Sequential mutation of a minibinder against a DUF952 protein

A helical phenylalanine, flanked by a histidine and a tyrosine, marked the binding site on the target, a DUF952 domain-containing protein from Actinomycetes. The site also included a proline-rich loop and a short helix running from a glycine to a glutamate. All structures and binding outcomes described here came from computational prediction, and none was measured.

Target sequence: MLHLMPLAAWRAHSGAWIRPGSLATEGFIHCTSDEATLTAVANHFYRGHPGDFVVLVIDPEAVSAEIRYEAAAPAPPPGVASDVLFPHVYGPIENSAVVSAMYARRDLTGEFVGFEARPPLDETHHLADRAADSEME

Starting design, a 93-residue minibinder: MVLSEAEKRELERRIEEVRRIADRYERARRRGPGAGRTKAELIELAWEVEALANQVADEIMDFFPDDPEALRLLDELKAIYRRFIRLIRADIQ

Backbone model:
Amino acid sequence: MLHLMPLAAWRAHSGAWIRPGSLATEGFIHCTSDEATLTAVANHFYRGHPGDFVVLVIDPEAVSAEIRYEAAAPAPPPGVASDVLFPHVYGPIENSAVVSAMYARRDLTGEFVGFEARPPLDETHHLADRAADSEME
Amino acid sequence: MVLSEAEKRELERRIEEVRRIADRYERARRRGPGAGRTKAELIELAWEVEALANQVADEIMDFFPDDPEALRLLDELKAIYRRFIRLIRADIQ
Repeated sequence: MLHLMPLAAWRAHSGAWIRPGSLATEGFIHCTSDEATLTAVANHFYRGHPGDFVVLVIDPEAVSAEIRYEAAAPAPPPGVASDVLFPHVYGPIENSAVVSAMYARRDLTGEFVGFEARPPLDETHHLADRAADSEME
Repeated sequence: MVLSEAEKRELERRIEEVRRIADRYERARRRGPGAGRTKAELIELAWEVEALANQVADEIMDFFPDDPEALRLLDELKAIYRRFIRLIRADIQ
């Protein structure tokens, strides 16, 4: 089970529970079952979003919240068949349910083109000088 | 973290944009089918509201989860989104 989020948010995350904003607005966390579906979702909803993204690989057996497999609403995004069901997690996800992470590869237009086990080279972390955030650890 | 005044104004601007797009959806659906409007246009507006609302909610929950002003803004966003979701559910029926 895969969950896409900004890398900066994941690096800043320190609690035992993962609580994306959709939990507040929709009552569930958006996940996908495979990388092809995730790529279509990422390109439809996040292509214009700046920065790097992480994919959390989540063991559904380690998640205590209810998982429902539901159709996309109002419609499946482009590149996703109408019969594809999405894992929706109706509660926060334990950090201990995350078994690995993948990192989104994006081209110069911001298009998501794949996912890899190693983080991208992050020149902007040096230039952005987010050391204050790191030092708060 | 603590929400700066600049960050607060930016969140307020983004929430207002969510409201404007949700209002556009409501107005478009009330007019019924006409020149220049399609089911695809309504779906695009709905995707835009969802994306923007969840991005704002994500930022609050990821970086300002204990800031009282950020949580007030989250409550405002949730009220906008709840009204919008009722319209979407009615259209799916």

The binder met the target with its second and third helices. In each round, a script mutated the working design, the best binder so far, and the variant was compared with it.

In round 1, the combination of A57N, M61E and K78W was predicted to hurt binding severely. Binder Ala57 had rested against target Gly21, Met61 had grazed target Arg19 and Gly21, and Lys78 had leaned on target Ala24. The variant could not be docked with confidence, so no single mutation could be blamed, and the starting design was retained.

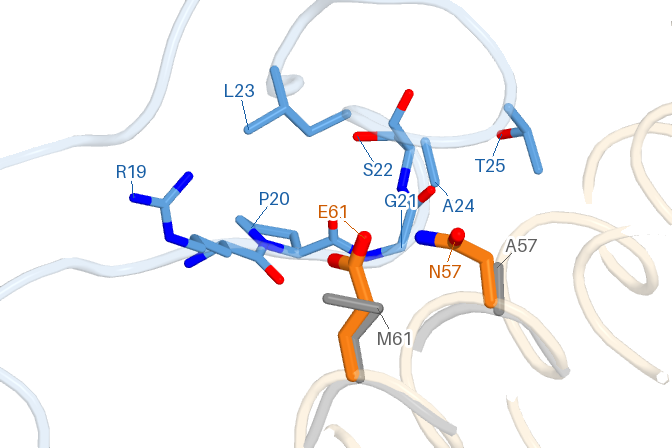
A57N and M61E, overlaid on the earlier pose near target Arg19 to Thr25, with old side chains gray, new ones orange and target residues blue. Each close-up shows one of several predicted models, with close polar atoms joined by dashes; some don't hold up in repeat predictions, and the text doesn't count them.

In round 2, predicted binding after I43L was greatly improved. On the binder's second helix, isoleucine had touched only Ala75 of the target's proline-rich loop, whereas leucine also reached Pro74, which binder Ala46 and Trp47 released. Leucine branches farther from the backbone and probably fitted this nonpolar loop better. Elsewhere, binder Met61 settled against target Pro20 and Gly21, binder Tyr81 gained a hydrogen bond to target Glu26, and binder Asn54 left target Ser22. The variant became the working design.

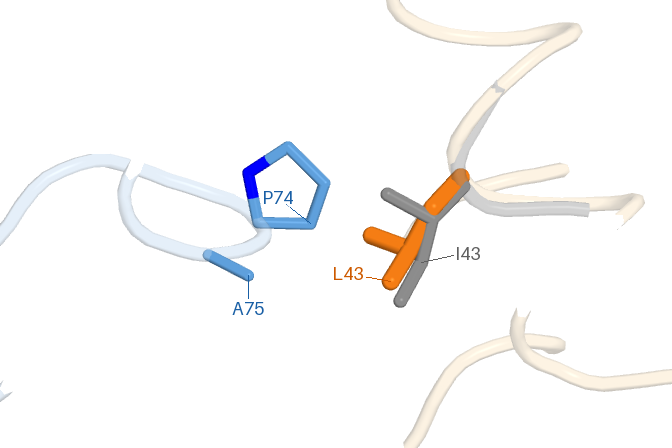
I43L beside target Pro74 and Ala75.

Round 3 combined E50Q, Q55H and K78V, giving a binder modelled as likely tighter than the working design. Gln50 kept the glutamate's contact with target Phe45 without placing a negative charge near target Glu26. His55 retained the glutamine's contact with target His49, added one with Tyr46 and hydrogen-bonded to the Phe45 backbone. Val78 covered target Ala24 and Thr25, where lysine had reached only Ala24. Relief of repulsion and fuller packing were both plausible causes, but their shares could not be separated. All three mutations were carried forward.

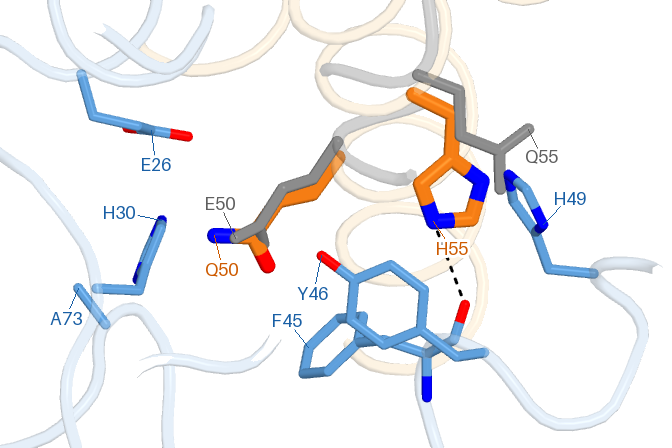
E50Q and Q55H with target Glu26, His30, Phe45, Tyr46, His49 and Ala73.

In the round 4 variant, carrying W47F, M61E and R82L, predicted recognition of the target was much poorer. Binder Trp47 had spanned target His44, Phe45, Ala75, Pro77 and Pro78, Met61 had lain along target Arg19 to Gly21, and Arg82 had hydrogen-bonded to the target Ala24 backbone. No reliable complex emerged. The smaller ring, the new charge or the missing hydrogen-bond donor could each have contributed, and the set was discarded.

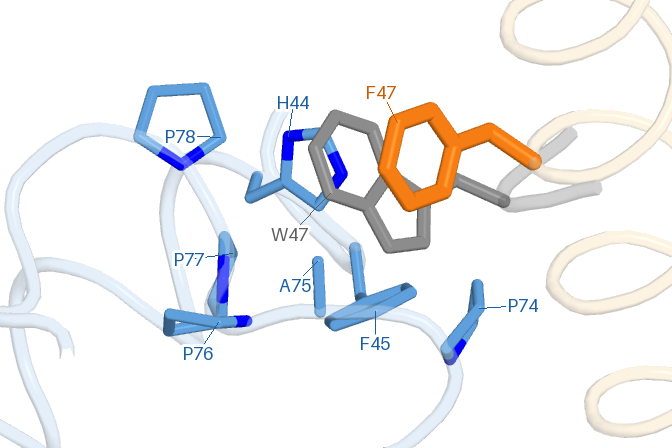
W47F, overlaid on the earlier pose, with target His44, Phe45 and Pro74 to Pro78.

The F63L variant was built from the working design in round 5 and was predicted to bind about equally well. The binder's phenylalanine had covered target Ala8, Ala9 and Ala12, while leucine made no lasting contact. This alanine patch apparently contributed little. With no gain to keep, Phe63 stayed.

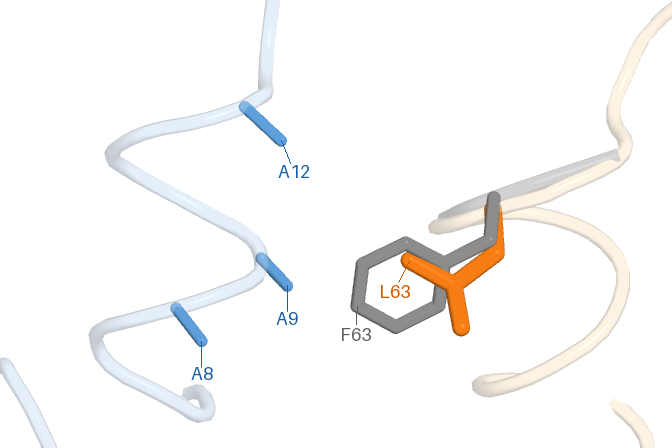
F63L near target Ala8, Ala9 and Ala12.

In round 6, Y81F was computed to be unfavorable for binding. The ring, on the binder's third helix, still lay against target Thr25 and Glu26, but the hydrogen bond to Glu26 disappeared with the hydroxyl. Binder Gln50 bonded to Glu26 instead, while binder Met61 and Phe63 lost target Gly21 and Ala8, respectively. The result suggested that the hydroxyl was a useful partner for the carboxylate, and tyrosine was kept.

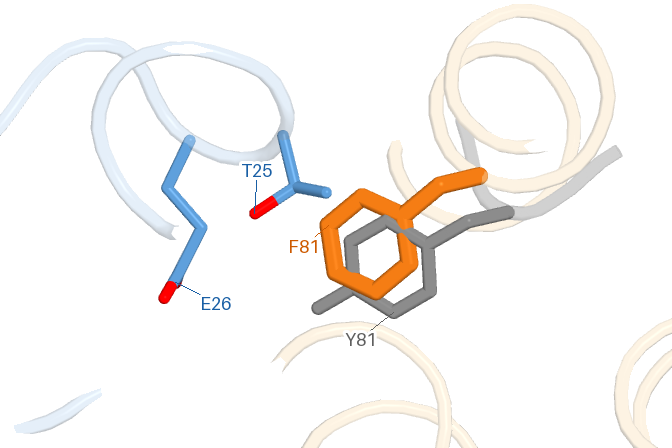
Y81F beside target Thr25 and Glu26.

In round 7, the joint change of Q50W, D62R and F63W was predicted to weaken binding sharply. Binder Gln50 had contacted target Phe45, Asp62 had contacted target Ala9, and Phe63 had covered the alanine patch. All three side chains grew and one reversed its charge, but without a dependable pose the cause remained open. None was adopted.

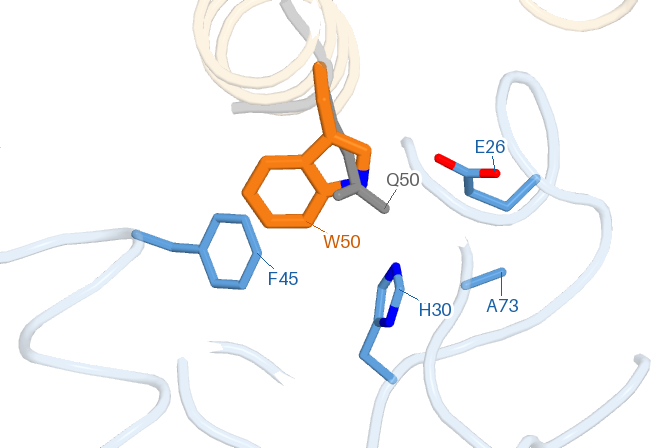
Q50W, overlaid on the earlier pose, with target Glu26, His30, Phe45 and Ala73.

Predicted binding after L43Q, in round 8, was reduced. Glutamine kept leucine's contact with target Ala75 but lost Pro74. Binder Trp47 and Ile92 also lost target Pro77 and Pro74, respectively, although binder Ala46 regained Pro74 and binder Gln50 bonded to target Glu26. Both isoleucine and glutamine had now missed Pro74 and fared worse than leucine, suggesting that reach mattered along with nonpolar character. Leu43 remained.

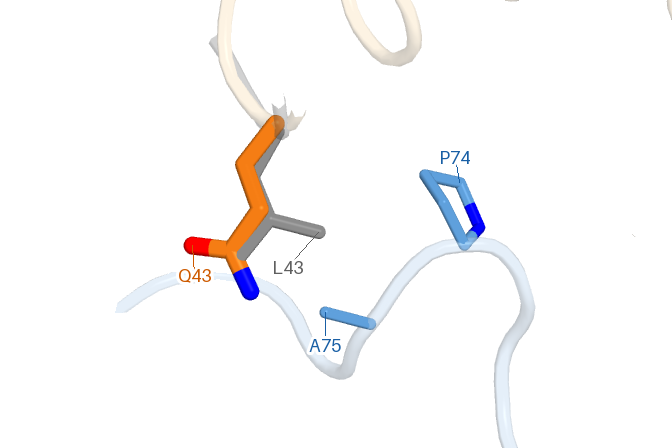
L43Q beside target Pro74 and Ala75.

Round 9 brought together A51M, A57I and Y81F, and the modelled binder was likely far looser than the working design. Binder Ala51 had only brushed target Phe45, Ala57 had sat against target Gly21, and Tyr81 had bonded to target Glu26. The variant found no convincing placement and was dropped. Because Y81F alone had preserved a pose, the enlarged alanine positions probably added to the damage, perhaps through crowding.

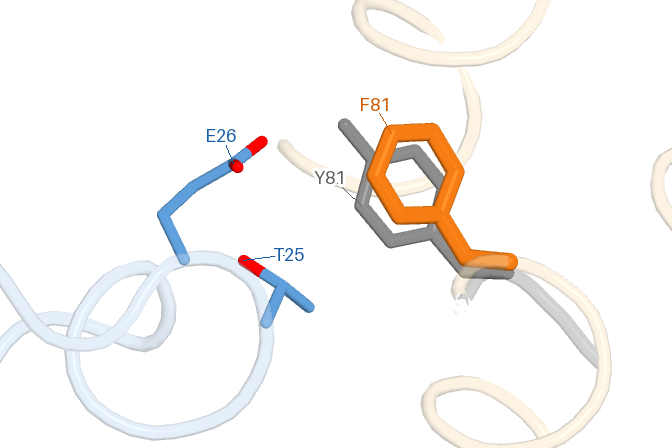
Y81F, overlaid on the earlier pose, with target Thr25 and Glu26.

In the Q50N, A53H and R82V variant of round 10, computed recognition of the target was far poorer. Binder Gln50 had reached target Phe45, Ala53 had just skimmed target Thr25, and Arg82 had bonded to the target Ala24 backbone. Valine could not supply that bond, and histidine may have lacked room, but no trustworthy complex was available to check either idea. The working design was unchanged.

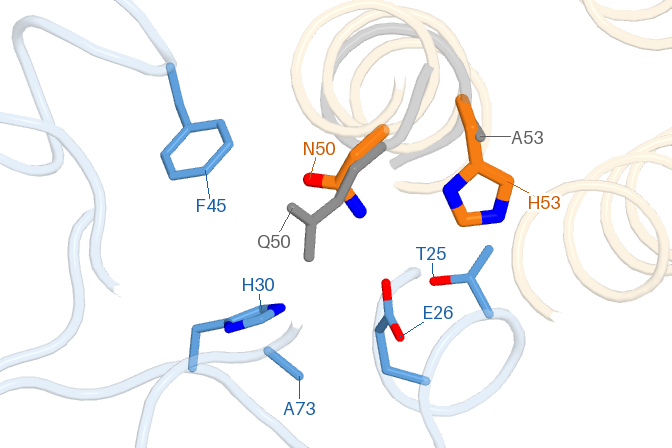
Q50N and A53H, overlaid on the earlier pose, with target Thr25, Glu26, His30, Phe45 and Ala73.

The M61F variant, built from the working design in round 11, was predicted to be much the weaker binder. Phenylalanine kept methionine's contacts with target Arg19, Pro20 and Gly21 and added Ala24. Binder Gln50 traded target Phe45 for a bond to target Glu26, binder Tyr81 lost its bond to Glu26, and binder Phe63 left target Ala8. Binder Asn54 gained target Ser22, and binder Arg89 bonded to the target Ala73 backbone. The rigid ring may have shifted the binder, though these exchanges did not clearly explain so large a drop. Methionine was retained.

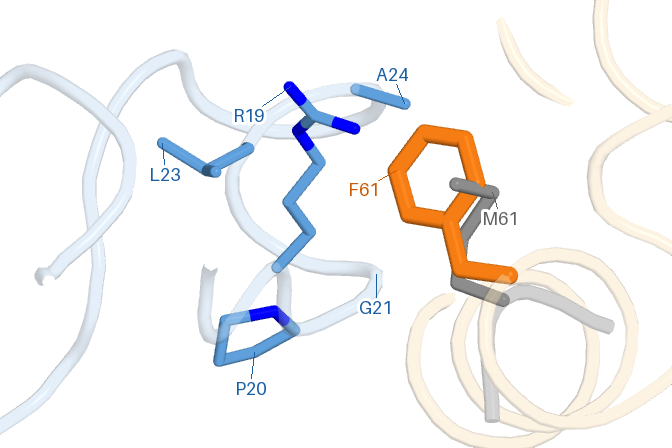
M61F with target Arg19, Pro20, Gly21, Leu23 and Ala24.

In round 12, W47Q was modelled as unfavorable for binding. Tryptophan had bridged target His44 and Phe45 and the proline-rich loop, whereas glutamine only glanced off His44 and Pro74 to Pro76. Binder Gln50 also lost target Phe45, while binder His55 gained packing there and binder Ala46 picked up target Pro74. A narrow polar side chain seemed unable to replace a broad indole among these rings, so Trp47 stayed.

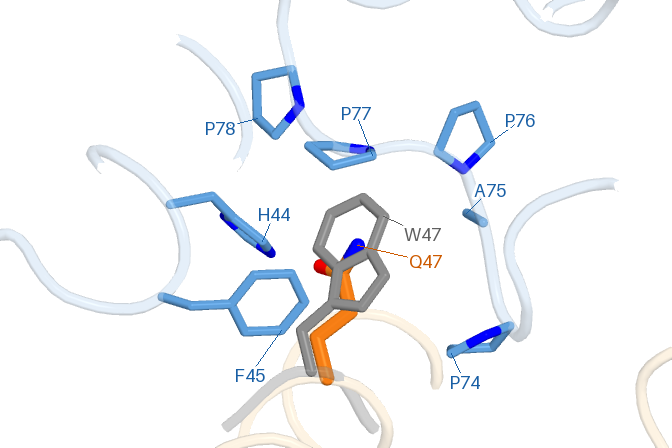
W47Q with target His44, Phe45 and Pro74 to Pro78.

In round 13, D58L, R82H and R89T together were predicted to hurt binding badly. Binder Asp58 and Arg82 had hydrogen-bonded to the target backbone at Gly21 and Ala24, respectively, and Arg89 had rested on target Ala73. Both backbone bonds were put at risk at once, and no pose could be assigned confidently. The mutations were rejected.

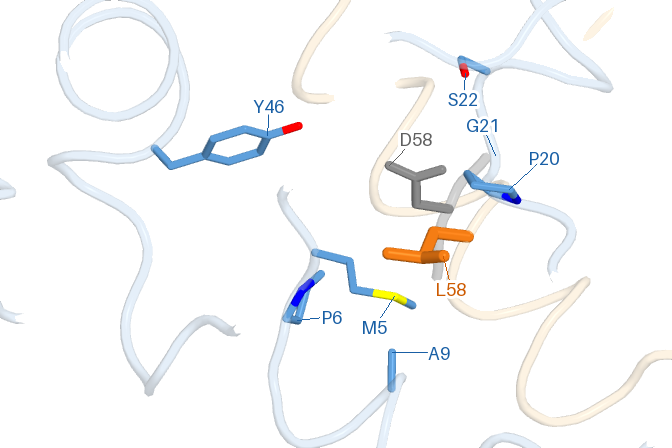
D58L with target Met5, Pro6, Ala9, Pro20, Gly21, Ser22 and Tyr46.

After D58F alone, in round 14, predicted binding was greatly reduced, and no reliable pose remained. Target Gly21 lay at the start of a helix, where exposed backbone amides often welcome a carboxylate. Phenylalanine could not accept the hydrogen bond and was much bulkier, either of which might explain the result. Asp58 was kept.

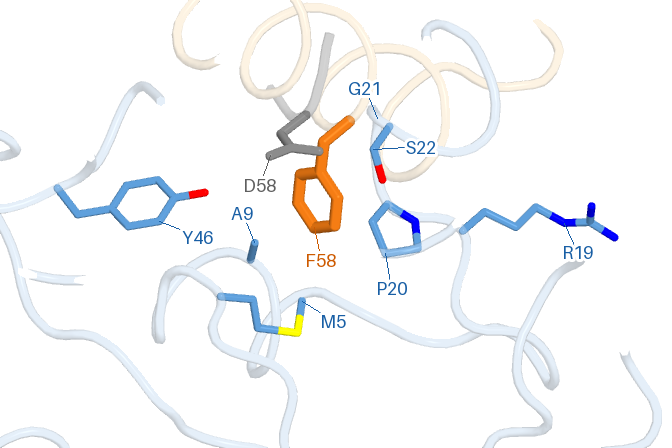
D58F with target Met5, Ala9, Arg19 to Ser22 and Tyr46.

Round 15 combined D58S, V78L and R82Q, yielding a binder computed as likely far looser than the working design. The original binder residues had all gripped the short target helix, Asp58 at Gly21, Val78 at Ala24 and Thr25, and Arg82 at Ala24. The variant docked unreliably and was set aside. Shorter polar side chains may have failed to reach the backbone, but the mutations were not tested separately.

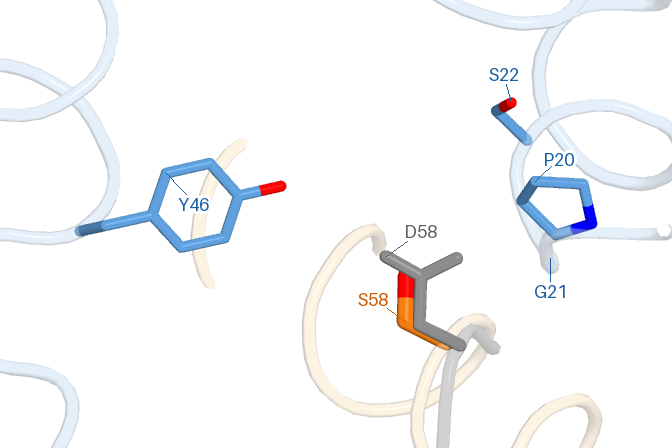
D58S, overlaid on the earlier pose, with target Pro20, Gly21, Ser22 and Tyr46.

In the D62W variant of round 16, predicted recognition of the target was poorer. The binder's aspartate had touched only target Ala9, while tryptophan also reached Met5, Pro6 and Pro20. The wider contact did not account for the decline, and Asp62 was retained.

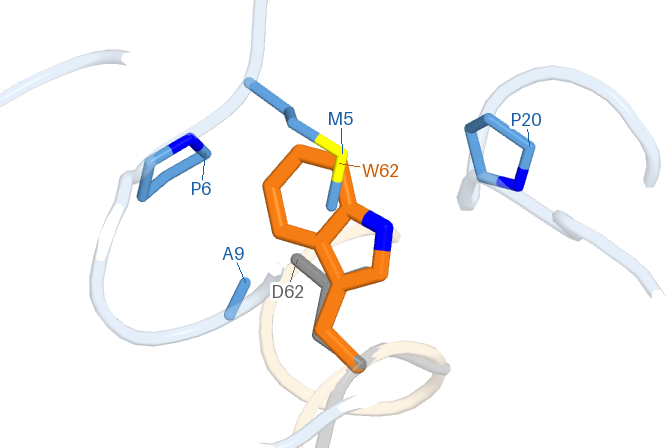
D62W with target Met5, Pro6, Ala9 and Pro20.

The best design overall was the round 3 variant, carrying I43L, E50Q, Q55H and K78V. Its interface was modelled with confidence, and it was predicted to bind far better than the starting design.

Final design: MVLSEAEKRELERRIEEVRRIADRYERARRRGPGAGRTKAELLELAWEVQALANHVADEIMDFFPDDPEALRLLDELVAIYRRFIRLIRADIQ

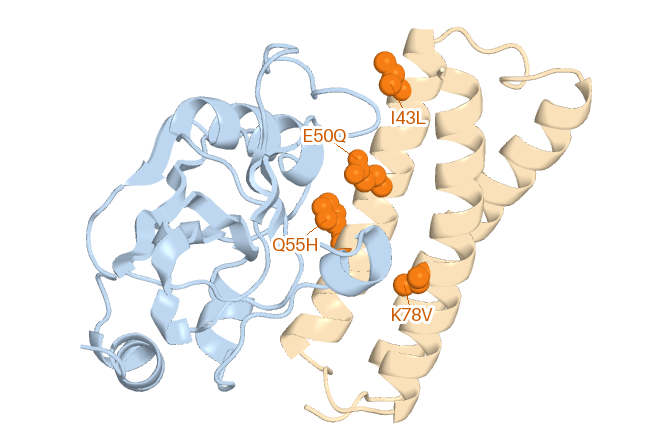
The final complex, with the target pale blue, the binder pale orange and side chains that differ from the start shown as orange spheres.

Overall, the predictions favored nonpolar coverage of the target's proline-rich loop, with leucine at binder position 43 and tryptophan at 47 extending to target Phe45. Along the short target helix, they favored binder Asp58 for the Gly21 backbone, flexible Met61 beside it, and the Tyr81 hydroxyl for target Glu26, which binder Asn54 also bonded throughout the retained designs' start and end points. Neutral Gln50, aromatic His55 and compact Val78 were supported as a group. Binder Arg82 appeared worth keeping, although it was never mutated alone, while position 63 tolerated leucine. The predictions argued against glutamine at 43 or 47, against bulky aromatics at 58, 61 or 62, and, less firmly, against enlarging the alanines at 51, 53 and 57 or placing a negative charge near target Glu26.